# Designing an antibody Fv against RlpA

The target was the endolytic peptidoglycan transglycosylase RlpA from Gammaproteobacteria.

Target sequence: MLKISLRGLLFSIFCASSSFVYAAEEGIASYYSDVFQGKKTASGSVYDRNKLTGAHKKIPFGTKVKITDLKNNKSVIVTITDRGPYSKKRIVDLSYAAAKEIDLIKAGISKVKLEIIE

Starting Fv, numbered sequentially along each chain: VH: EVQLQQSGPELVKPGASVKISCKASGYDITEGFMNWVKQSHGKNLEWIGLILPNKDLIRYNQKFKGKATLTVDKSSRTAYMELLSLTSEDSAVYYCARALDYRDGMDVWGAGTTVTVSS VL: DIQMTQTTSSLSASLGDRVTISCRASQDVSEFLHWYQQKPDGTVNLLIFYAKFLESGVPSRFSGSGSGTDYSLTISNLEQEDIATYFCQQSYNLPMTFGGGTKLEIK

Folding the sequences together gives this model.
């Protein structure tokens, strides 16, 4: 649905990282409970807490997104493999490994910025 | 409007079993977590367990393993809880309650089903 | 199991008052903490989820706060319809657990 080329620059600004930011969403992130370990996701893949994956309501499976915690500015890139969360405030659920990379495990929930990168 | 309609009160003898129903309307029962909660003496709430039919996921509070069995009949959009080997300690009000995700708040509750176990 | 403690079991207040109900978890629940109102007729409504977010349709005089192990529900400008028992509940770990409830009465 959001088909924005990584090579398209919306602001005509060249970043040192060579990343292009063109679709952003803000909301609450959380992470999968271990009760889901080994269960099939909506994409048909099996949830593995050690992989860098995420769930989103609409972003196509296989899409890479950057999740930045707005409290600590840490970020992680995940592959969308699952649908949901259908929660009222959450926009993304991260795998355990992804959540650990941005210190989300202890926090449980945090406000994040989600950016599609591929 | 999302609603959960529970079956009516039950008066049962010790040793019997009872099956409580919870019919969902206004949403697809297979896409949410159905929780069951016991309220004793009009006070204490205890989580019994949850079921997510689409993933064949059922989890019980250890205290209720062997006591409660949770099922869903998808065609009738009805969740069930069966209580086995009833004793006076099972006399309570039992609620079904939906959450969109198991870590969410339970945003829709049934009206409760009173179970009275008398000798 | 995570034990949820509401040390005040009963609270009496006047219309228009500001009341605060406390909830303490036996371990960090990371704001996976929800508040429910149970009316005298047994009707249960979600008020606050994730410690501080108002459920749709809940009056703004209700607010939630806290983190870690200590959480609070505040009701400002108390109204007659607020007569109820209030429960906290954690969803951080299974089994989910509830506080013992705080019964609010109006003088």
């Amino acid at each position: 649905m959001l088909k924005i080329s990584l090579r398209g620059l919306l602001f005509s600004i060249f970043c040192a990282s060579s990343s292009f930011v063109y679709a952003a969403e803000e909301g609450i992130a959380s992470y999968y409970s271990d009760v889901f370990q080994g269960k099939k996701t909506a994409s048909g893949s099996v949830y593995d807490r050690n992989k860098l994956t995420g769930a989103h309501k609409k972003i196509p499976f296989g899409t890479k997104v950057k999740i930045t915690d707005l409290k600590n500015n840490k970020s992680v890139i995940v592959t969308i493999t699952d649908r949901g969360p259908y929660s009222k405030k959450r926009i993304v659920d991260l795998s355990y490994a992804a959540a650990k990379e941005i210190d989300l495990i202890k926090a449980g929930i945090s406000k994040v910025k989600l950016e599609i990168i591929e | 409007e999302v609603q959960l309609q529970q079956s009516g009160p039950e008066l049962v003898k010790p040793g019997a079993s009872v099956k409580i129903s919870c019919k969902a309307s206004g949403y697809d029962i297979t896409e949410g977590f159905m929780n069951w909660v016991k309220q004793s003496h009009g006070k204490n709430l205890e989580w019994i367990g949850l079921i997510l039919p689409n993933k064949d996921l059922i989890r019980y509070n250890q205290k209720f393993k062997g006591k409660a069995t949770l099922t869903v009949d998808k065609s009738s959009r009805t969740a069930y809880m069966e209580l086995l080997s009833l004793t006076s300690e099972d006399s309570a009000v039992y609620y079904c309650a939906r959450a969109l995700d198991y870590r969410d708040g339970m945003d829709v509750w049934g009206a409760g089903t009173t179970v009275t176990v008398s000798s | 199991d995570i034990q949820m403690t509401q040390t005040t079991s009963s609270l009496s207040a006047s219309l228009g008052d500001r009341v605060t109900i406390s909830c303490r978890a036996s371990q960090d629940v990371s704001e996976f903490l929800h508040w429910y109102q149970q009316k005298p007729d047994g009707t249960v409504n979600l008020l606050i989820f994730y410690a501080k977010f108002l459920e749709s349709g809940v009056p703004s005089r209700f607010s939630g706060s806290g983190s870690g192990t200590d959480y609070s529900l505040t009701i400002s400008n108390l109204e007659q319809e607020d007569i109820a028992t209030y429960f906290c509940q954690q969803s951080y770990n299974l089994p989910m657990t509830f506080g013992g409830g705080t019964k609010l009465e109006i003088k």

All structures and binding outcomes here are computed predictions, with no measurements behind them.

## 1. Light-chain Ser30 to Asp

Predicted affinity fell when light-chain Ser30 became Asp. In CDR-L1 of the starting design, the first reference, this serine hydrogen-bonded to the backbone of target Lys106. The variant could not be placed reliably, but aspartate's inability to donate a side-chain hydrogen bond offered a plausible explanation.

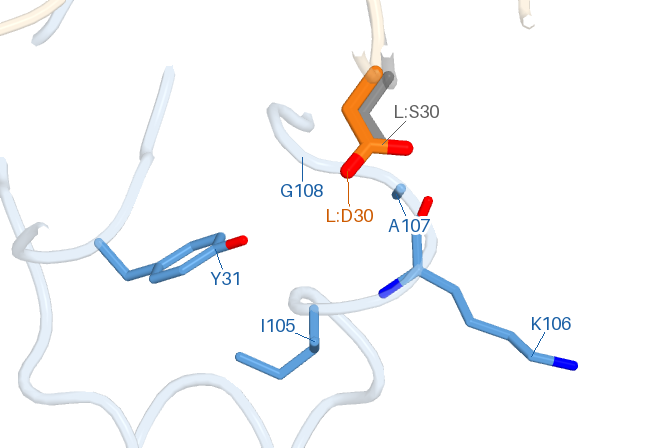
Light-chain Ser30 to Asp near target Lys106, with the old side chain gray, the new one orange and target residues blue. Throughout, dashed lines are the polar contacts of just the one model drawn; only those that persist from model to model count as bonds in the text.

## 2. Heavy-chain Arg103 to Glu and Asp104 to Leu, light-chain Phe32 to Ile

Together, these substitutions were expected to hurt badly. Heavy-chain Asp104 had hydrogen-bonded to target Ser87 and formed a salt bridge with Arg90, while heavy-chain Arg103 only grazed the target. Light-chain Phe32 had rested against target Gly108 and Ile109. With three changes and no dependable model of the complex, the cause remained open.

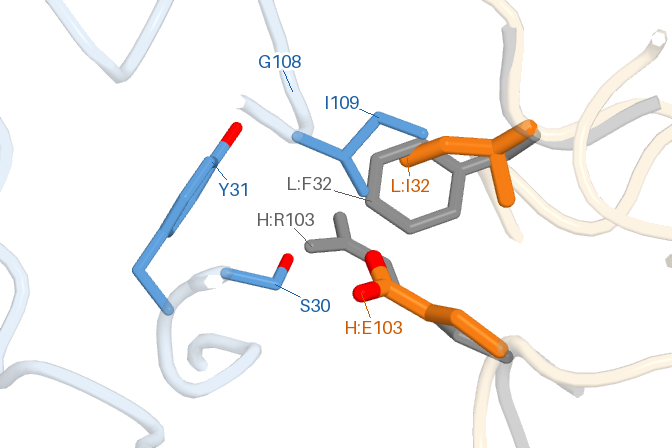
Light-chain Phe32 to Ile and heavy-chain Arg103 to Glu, overlaid on the reference pose near target Ser30, Tyr31, Gly108 and Ile109.

## 3. Light-chain Glu31 to Ile

Changing light-chain Glu31 to Ile left predicted affinity about level. Isoleucine packed against target Ile109, which glutamate had only brushed, but heavy-chain Arg59 also came near the similarly charged target Lys39. The effects may have offset each other, and the reference stayed.

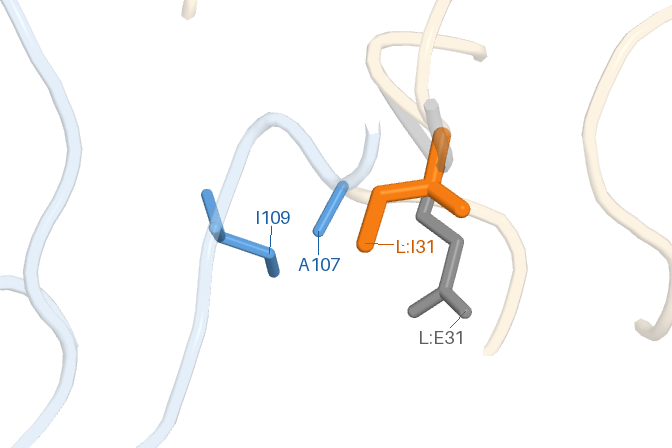
Light-chain Glu31 to Ile beside target Ala107 and Ile109.

## 4. Heavy-chain Phe33 to Trp

Heavy-chain Phe33 to Trp, in CDR-H1, was expected neither to help nor to hurt. Both rings lay against target Phe36. The larger one found no new partner and was not kept.

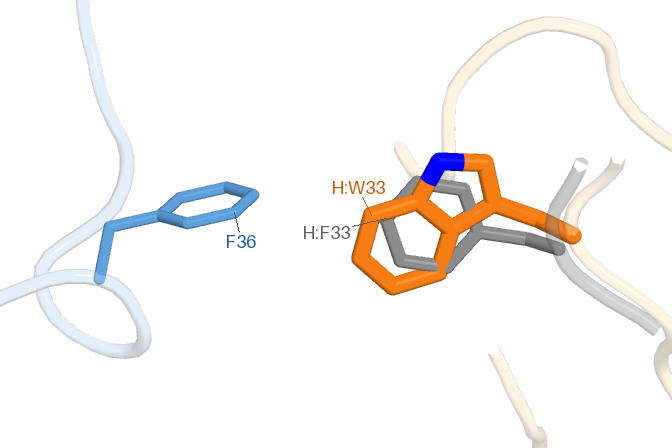
Heavy-chain Phe33 to Trp beside target Phe36.

## 5. Light-chain Phe53 to Gln

With light-chain Phe53 changed to Gln, predicted affinity fell. The CDR-L2 ring had packed against target Lys89, and may have suited lysine's long hydrocarbon stem better than a polar amide could. The variant's pose was too uncertain to confirm this.

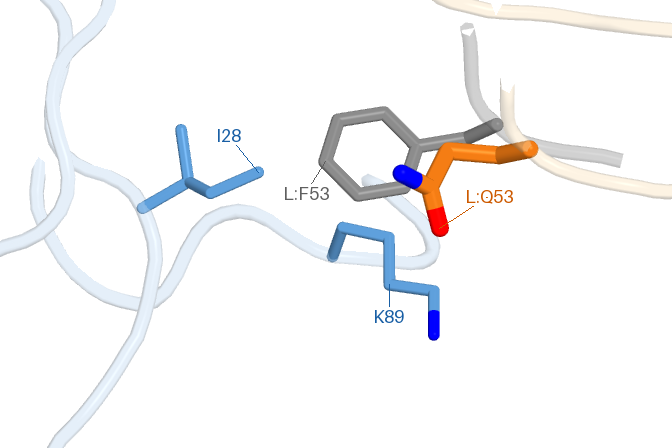
Light-chain Phe53 to Gln near target Ile28 and Lys89.

## 6. Light-chain Asp28 to Tyr

Light-chain Asp28 to Tyr made little difference to predicted affinity. A glancing contact with target Lys106 became a packing contact, and heavy-chain Tyr102 gained a hydrogen bond to the backbone of target Ser33. The contacts did not explain the lack of benefit, and the starting design remained the reference.

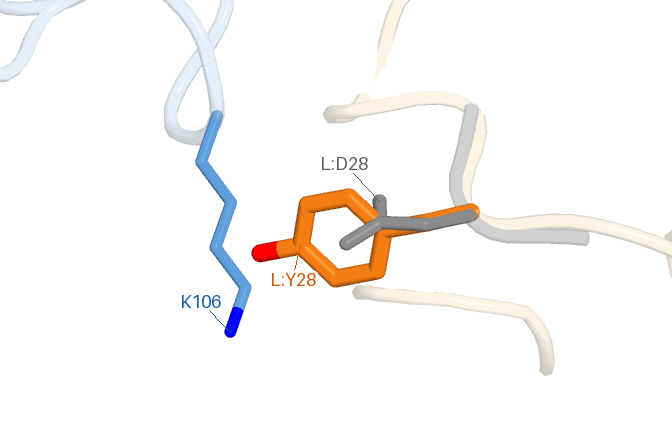
Light-chain Asp28 to Tyr beside target Lys106.

## 7. Heavy-chain Tyr102 to Phe

Predicted affinity rose with heavy-chain Tyr102 to Phe, and this variant became the reference. The CDR-H3 residue lost its hydrogen bond to target Ser33 but kept its packing there, added Val35 and Phe36, and hydrogen-bonded to Arg90 through its own backbone. The nonpolar patch on this target helix probably suited a ring without a hydroxyl.

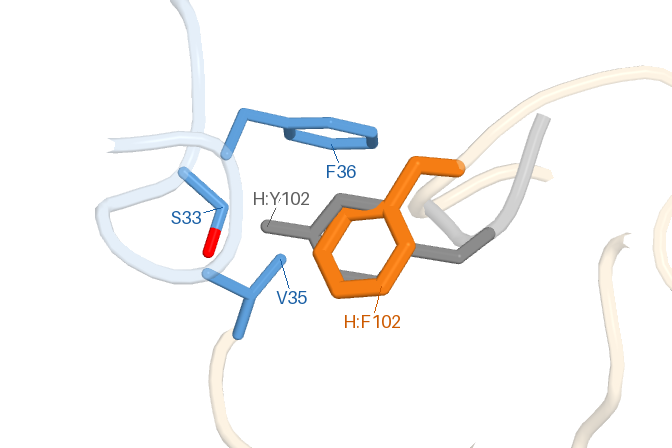
Heavy-chain Tyr102 to Phe among target Ser33, Val35 and Phe36.

## 8. Light-chain Glu31 to Asn

Light-chain Glu31 to Asn was expected to help and was carried forward. In the current reference, glutamate packed against target Ile109. Asparagine preserved that contact and added a hydrogen bond to the backbone of target Ala107, although heavy-chain Arg103 lost one to target Tyr31. Since isoleucine had also removed the charge, without benefit in the earlier background, the new bond seemed the likelier cause.

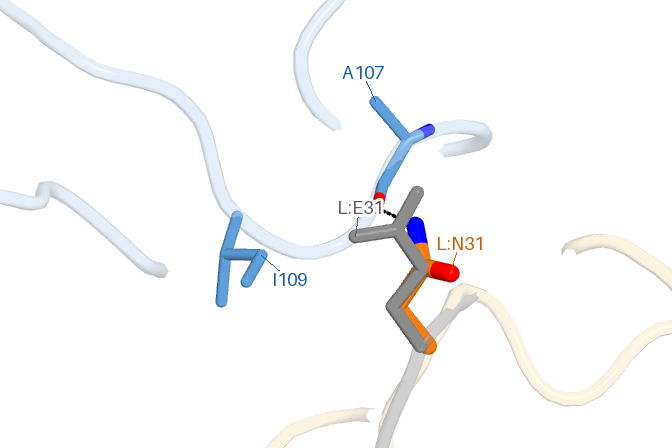
Light-chain Glu31 to Asn beside target Ala107 and Ile109.

## 9. Heavy-chain Lys55 to Arg and Arg103 to Tyr

This pair raised predicted affinity and gave the next reference. In CDR-H2, Arg55 maintained the salt bridge that lysine had by then formed with target Asp82. In CDR-H3, Tyr103 settled against target Tyr31 and Ser33, which arginine had scarcely reached. Other CDR-H2 residues gained contacts with target Val35, Phe36 and Lys39, while CDR-H3 lost some elsewhere. Neither substitution could be credited alone.

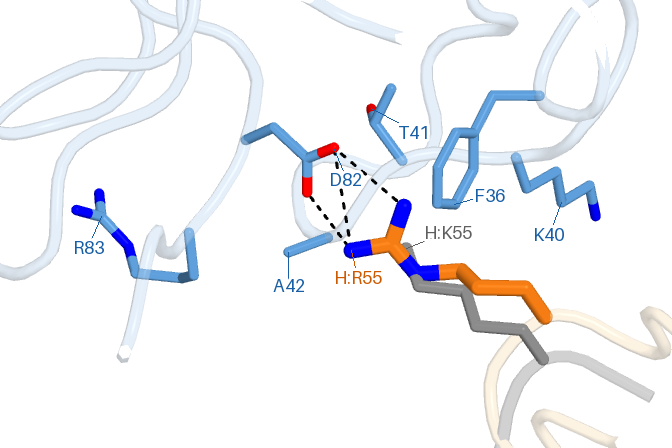
Heavy-chain Lys55 to Arg near target Phe36, Asp82 and Arg83.

## 10. Heavy-chain Asp101 to Ile, light-chain Phe53 to Asp

Predicted affinity fell sharply with these two substitutions. Heavy-chain Asp101 had hydrogen-bonded to the target backbone at Tyr86 and Ser87 and paired with Arg90, all beyond an isoleucine side chain. Light-chain Phe53 had covered target Lys89 and Ile109. Either loss could have mattered, and no trustworthy pose emerged.

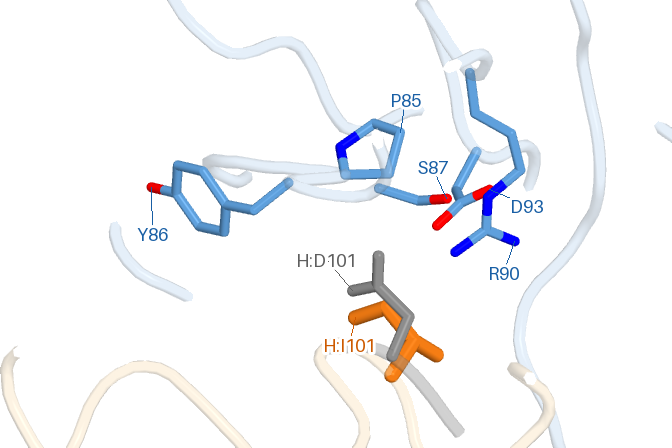
Heavy-chain Asp101 to Ile, overlaid on the reference pose near target Tyr86, Ser87 and Arg90.

## 11. Light-chain Phe32 to Asn

Light-chain Phe32 to Asn was expected to hurt. The ring had packed against target Tyr31 and Gly108, whereas asparagine hardly reached Gly108. Light-chain Ser30 also lost a hydrogen bond to target Ile105, and light-chain Phe49 and Phe53 came away from target Lys89. The ring may therefore have helped seat the surrounding light-chain surface.

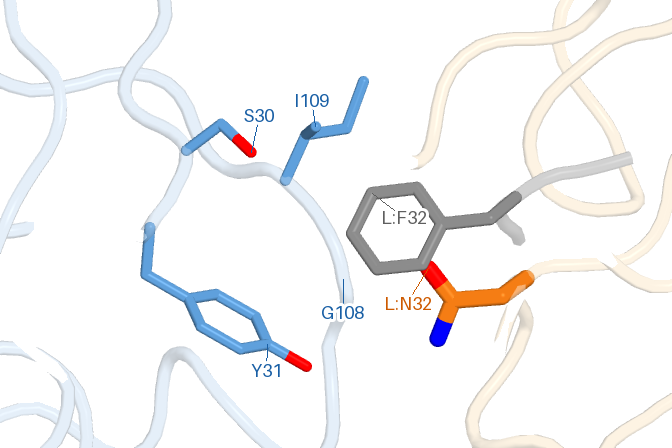
Light-chain Phe32 to Asn near target Tyr31, Gly108 and Ile109.

## 12. Heavy-chain Arg55 to Leu and Tyr103 to Arg

A large fall in predicted affinity followed this pair. Heavy-chain Leu55 touched target Phe36 but gave up the salt bridge to Asp82, and its CDR-H2 neighbors lost contacts too. Heavy-chain Arg103 packed against target Ser33 but not Tyr31. Earlier references had tolerated Arg103, which cast suspicion on the lost salt bridge without isolating it.

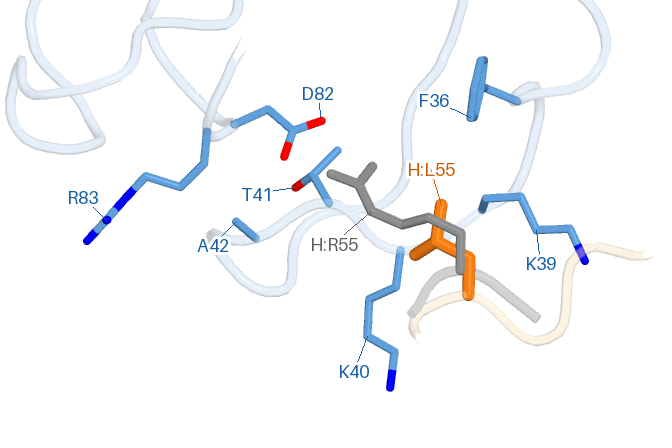
Heavy-chain Arg55 to Leu near target Phe36, Lys39 and Asp82.

## 13. Light-chain Tyr50 to Arg

Light-chain Tyr50 to Arg was expected to hurt severely. The CDR-L2 tyrosine had hydrogen-bonded to target Arg90 and packed against it and Ile109. Arginine retained only the Ile109 packing and put a positive charge beside Arg90, probably replacing attraction with repulsion.

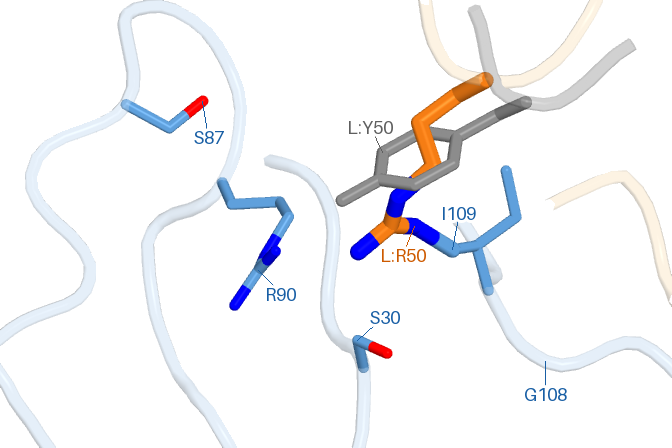
Light-chain Tyr50 to Arg near target Ser87, Arg90 and Ile109.

## 14. Heavy-chain Phe33 to Leu, Leu52 to Phe and Arg55 to Lys

With these three substitutions predicted affinity rose, and all were kept. Heavy-chain positions 33 and 52 left target Phe36 and found no stable target partner. Heavy-chain Lys55 took up packing against Phe36, retained the Asp82 salt bridge and hydrogen-bonded to the backbone of target Arg83.

In CDR-H3, Leu100 regained target Lys88 and Phe102 regained target Phe36 and Arg90, while Asp101 lost its salt bridge to that arginine. The benefit may have come from this broader rearrangement and could not be assigned to one substitution.

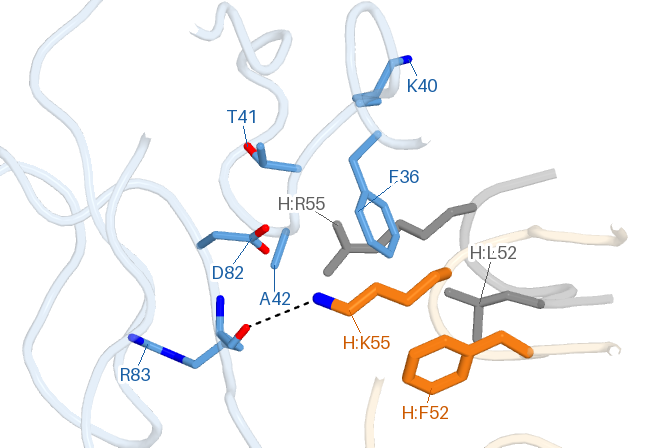
Heavy-chain Arg55 to Lys and Leu52 to Phe, with target Phe36, Asp82 and Arg83.

## 15. Heavy-chain Asp101 to Tyr

Predicted affinity fell steeply when heavy-chain Asp101 became Tyr. Tyrosine still touched target Pro85 but lost the Ser87 packing and the hydrogen bond to the Tyr86 backbone. Light-chain Tyr92 also lost its bond to target Tyr31. A small hydrogen-bond acceptor apparently mattered more here than relief from the nearby negative charge of target Asp93.

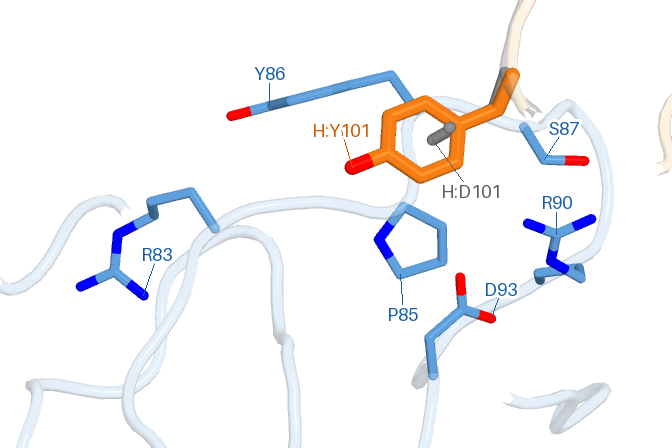
Heavy-chain Asp101 to Tyr near target Pro85, Tyr86, Ser87 and Asp93.

## 16. Heavy-chain Asp56 to Gly

After heavy-chain Asp56 to Gly, predicted affinity held roughly steady and the reference stayed. Both residues hydrogen-bonded to target Lys39 through their own backbone, which probably made the side chain dispensable.

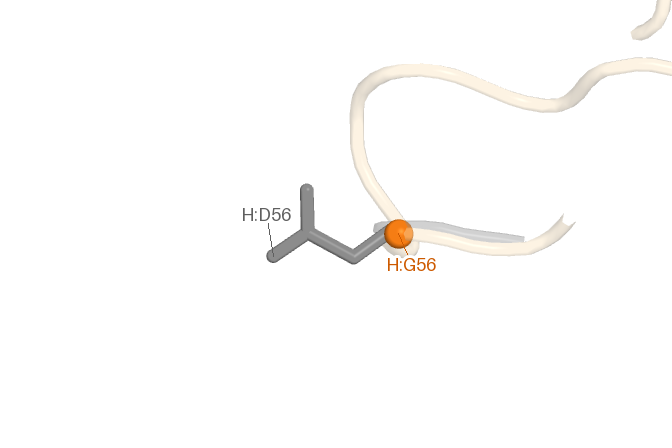
Heavy-chain Asp56 to Gly, with no target residue close enough to be drawn.

## What the predictions favored

Variant 14 was the best design, with predicted affinity far above the start. It carried heavy-chain Leu33, Phe52, Phe102 and Tyr103 and light-chain Asn31, while heavy-chain position 55 had returned to lysine.

Final Fv: VH: EVQLQQSGPELVKPGASVKISCKASGYDITEGLMNWVKQSHGKNLEWIGLIFPNKDLIRYNQKFKGKATLTVDKSSRTAYMELLSLTSEDSAVYYCARALDFYDGMDVWGAGTTVTVSS VL: DIQMTQTTSSLSASLGDRVTISCRASQDVSNFLHWYQQKPDGTVNLLIFYAKFLESGVPSRFSGSGSGTDYSLTISNLEQEDIATYFCQQSYNLPMTFGGGTKLEIK

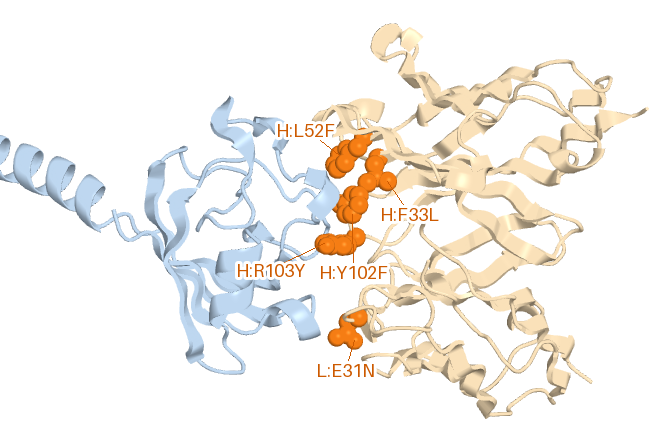
The final complex, with the target pale blue, the binder pale orange and side chains that differ from the start as orange spheres.

On the heavy chain, the predictions favored a positive residue at 55 facing target Asp82, aspartate at 101 against the target loop from Pro85 to Ser87, and a nonpolar ring at 102 against target Val35 and Phe36. Heavy-chain Tyr103 and Asp104 also belonged to the favored interface, though neither was changed alone. Heavy-chain Asp107 and light-chain Glu55 paired with target Lys88 but were never varied.

On the light chain, the predictions favored small hydrogen-bonding residues at 30 and 31 along the target backbone from Ile105 to Ala107. They also favored aromatic rings at 32, 50 and 53 against target Gly108, Ile109, Arg90 and Lys89.

They argued against a positive charge beside target Arg90, a bulky ring at heavy-chain 101, aspartate at light-chain 30 and polar replacements for those light-chain rings. Extra bulk or packing alone, at heavy-chain 33 or light-chain 28 and 31, brought no predicted gain.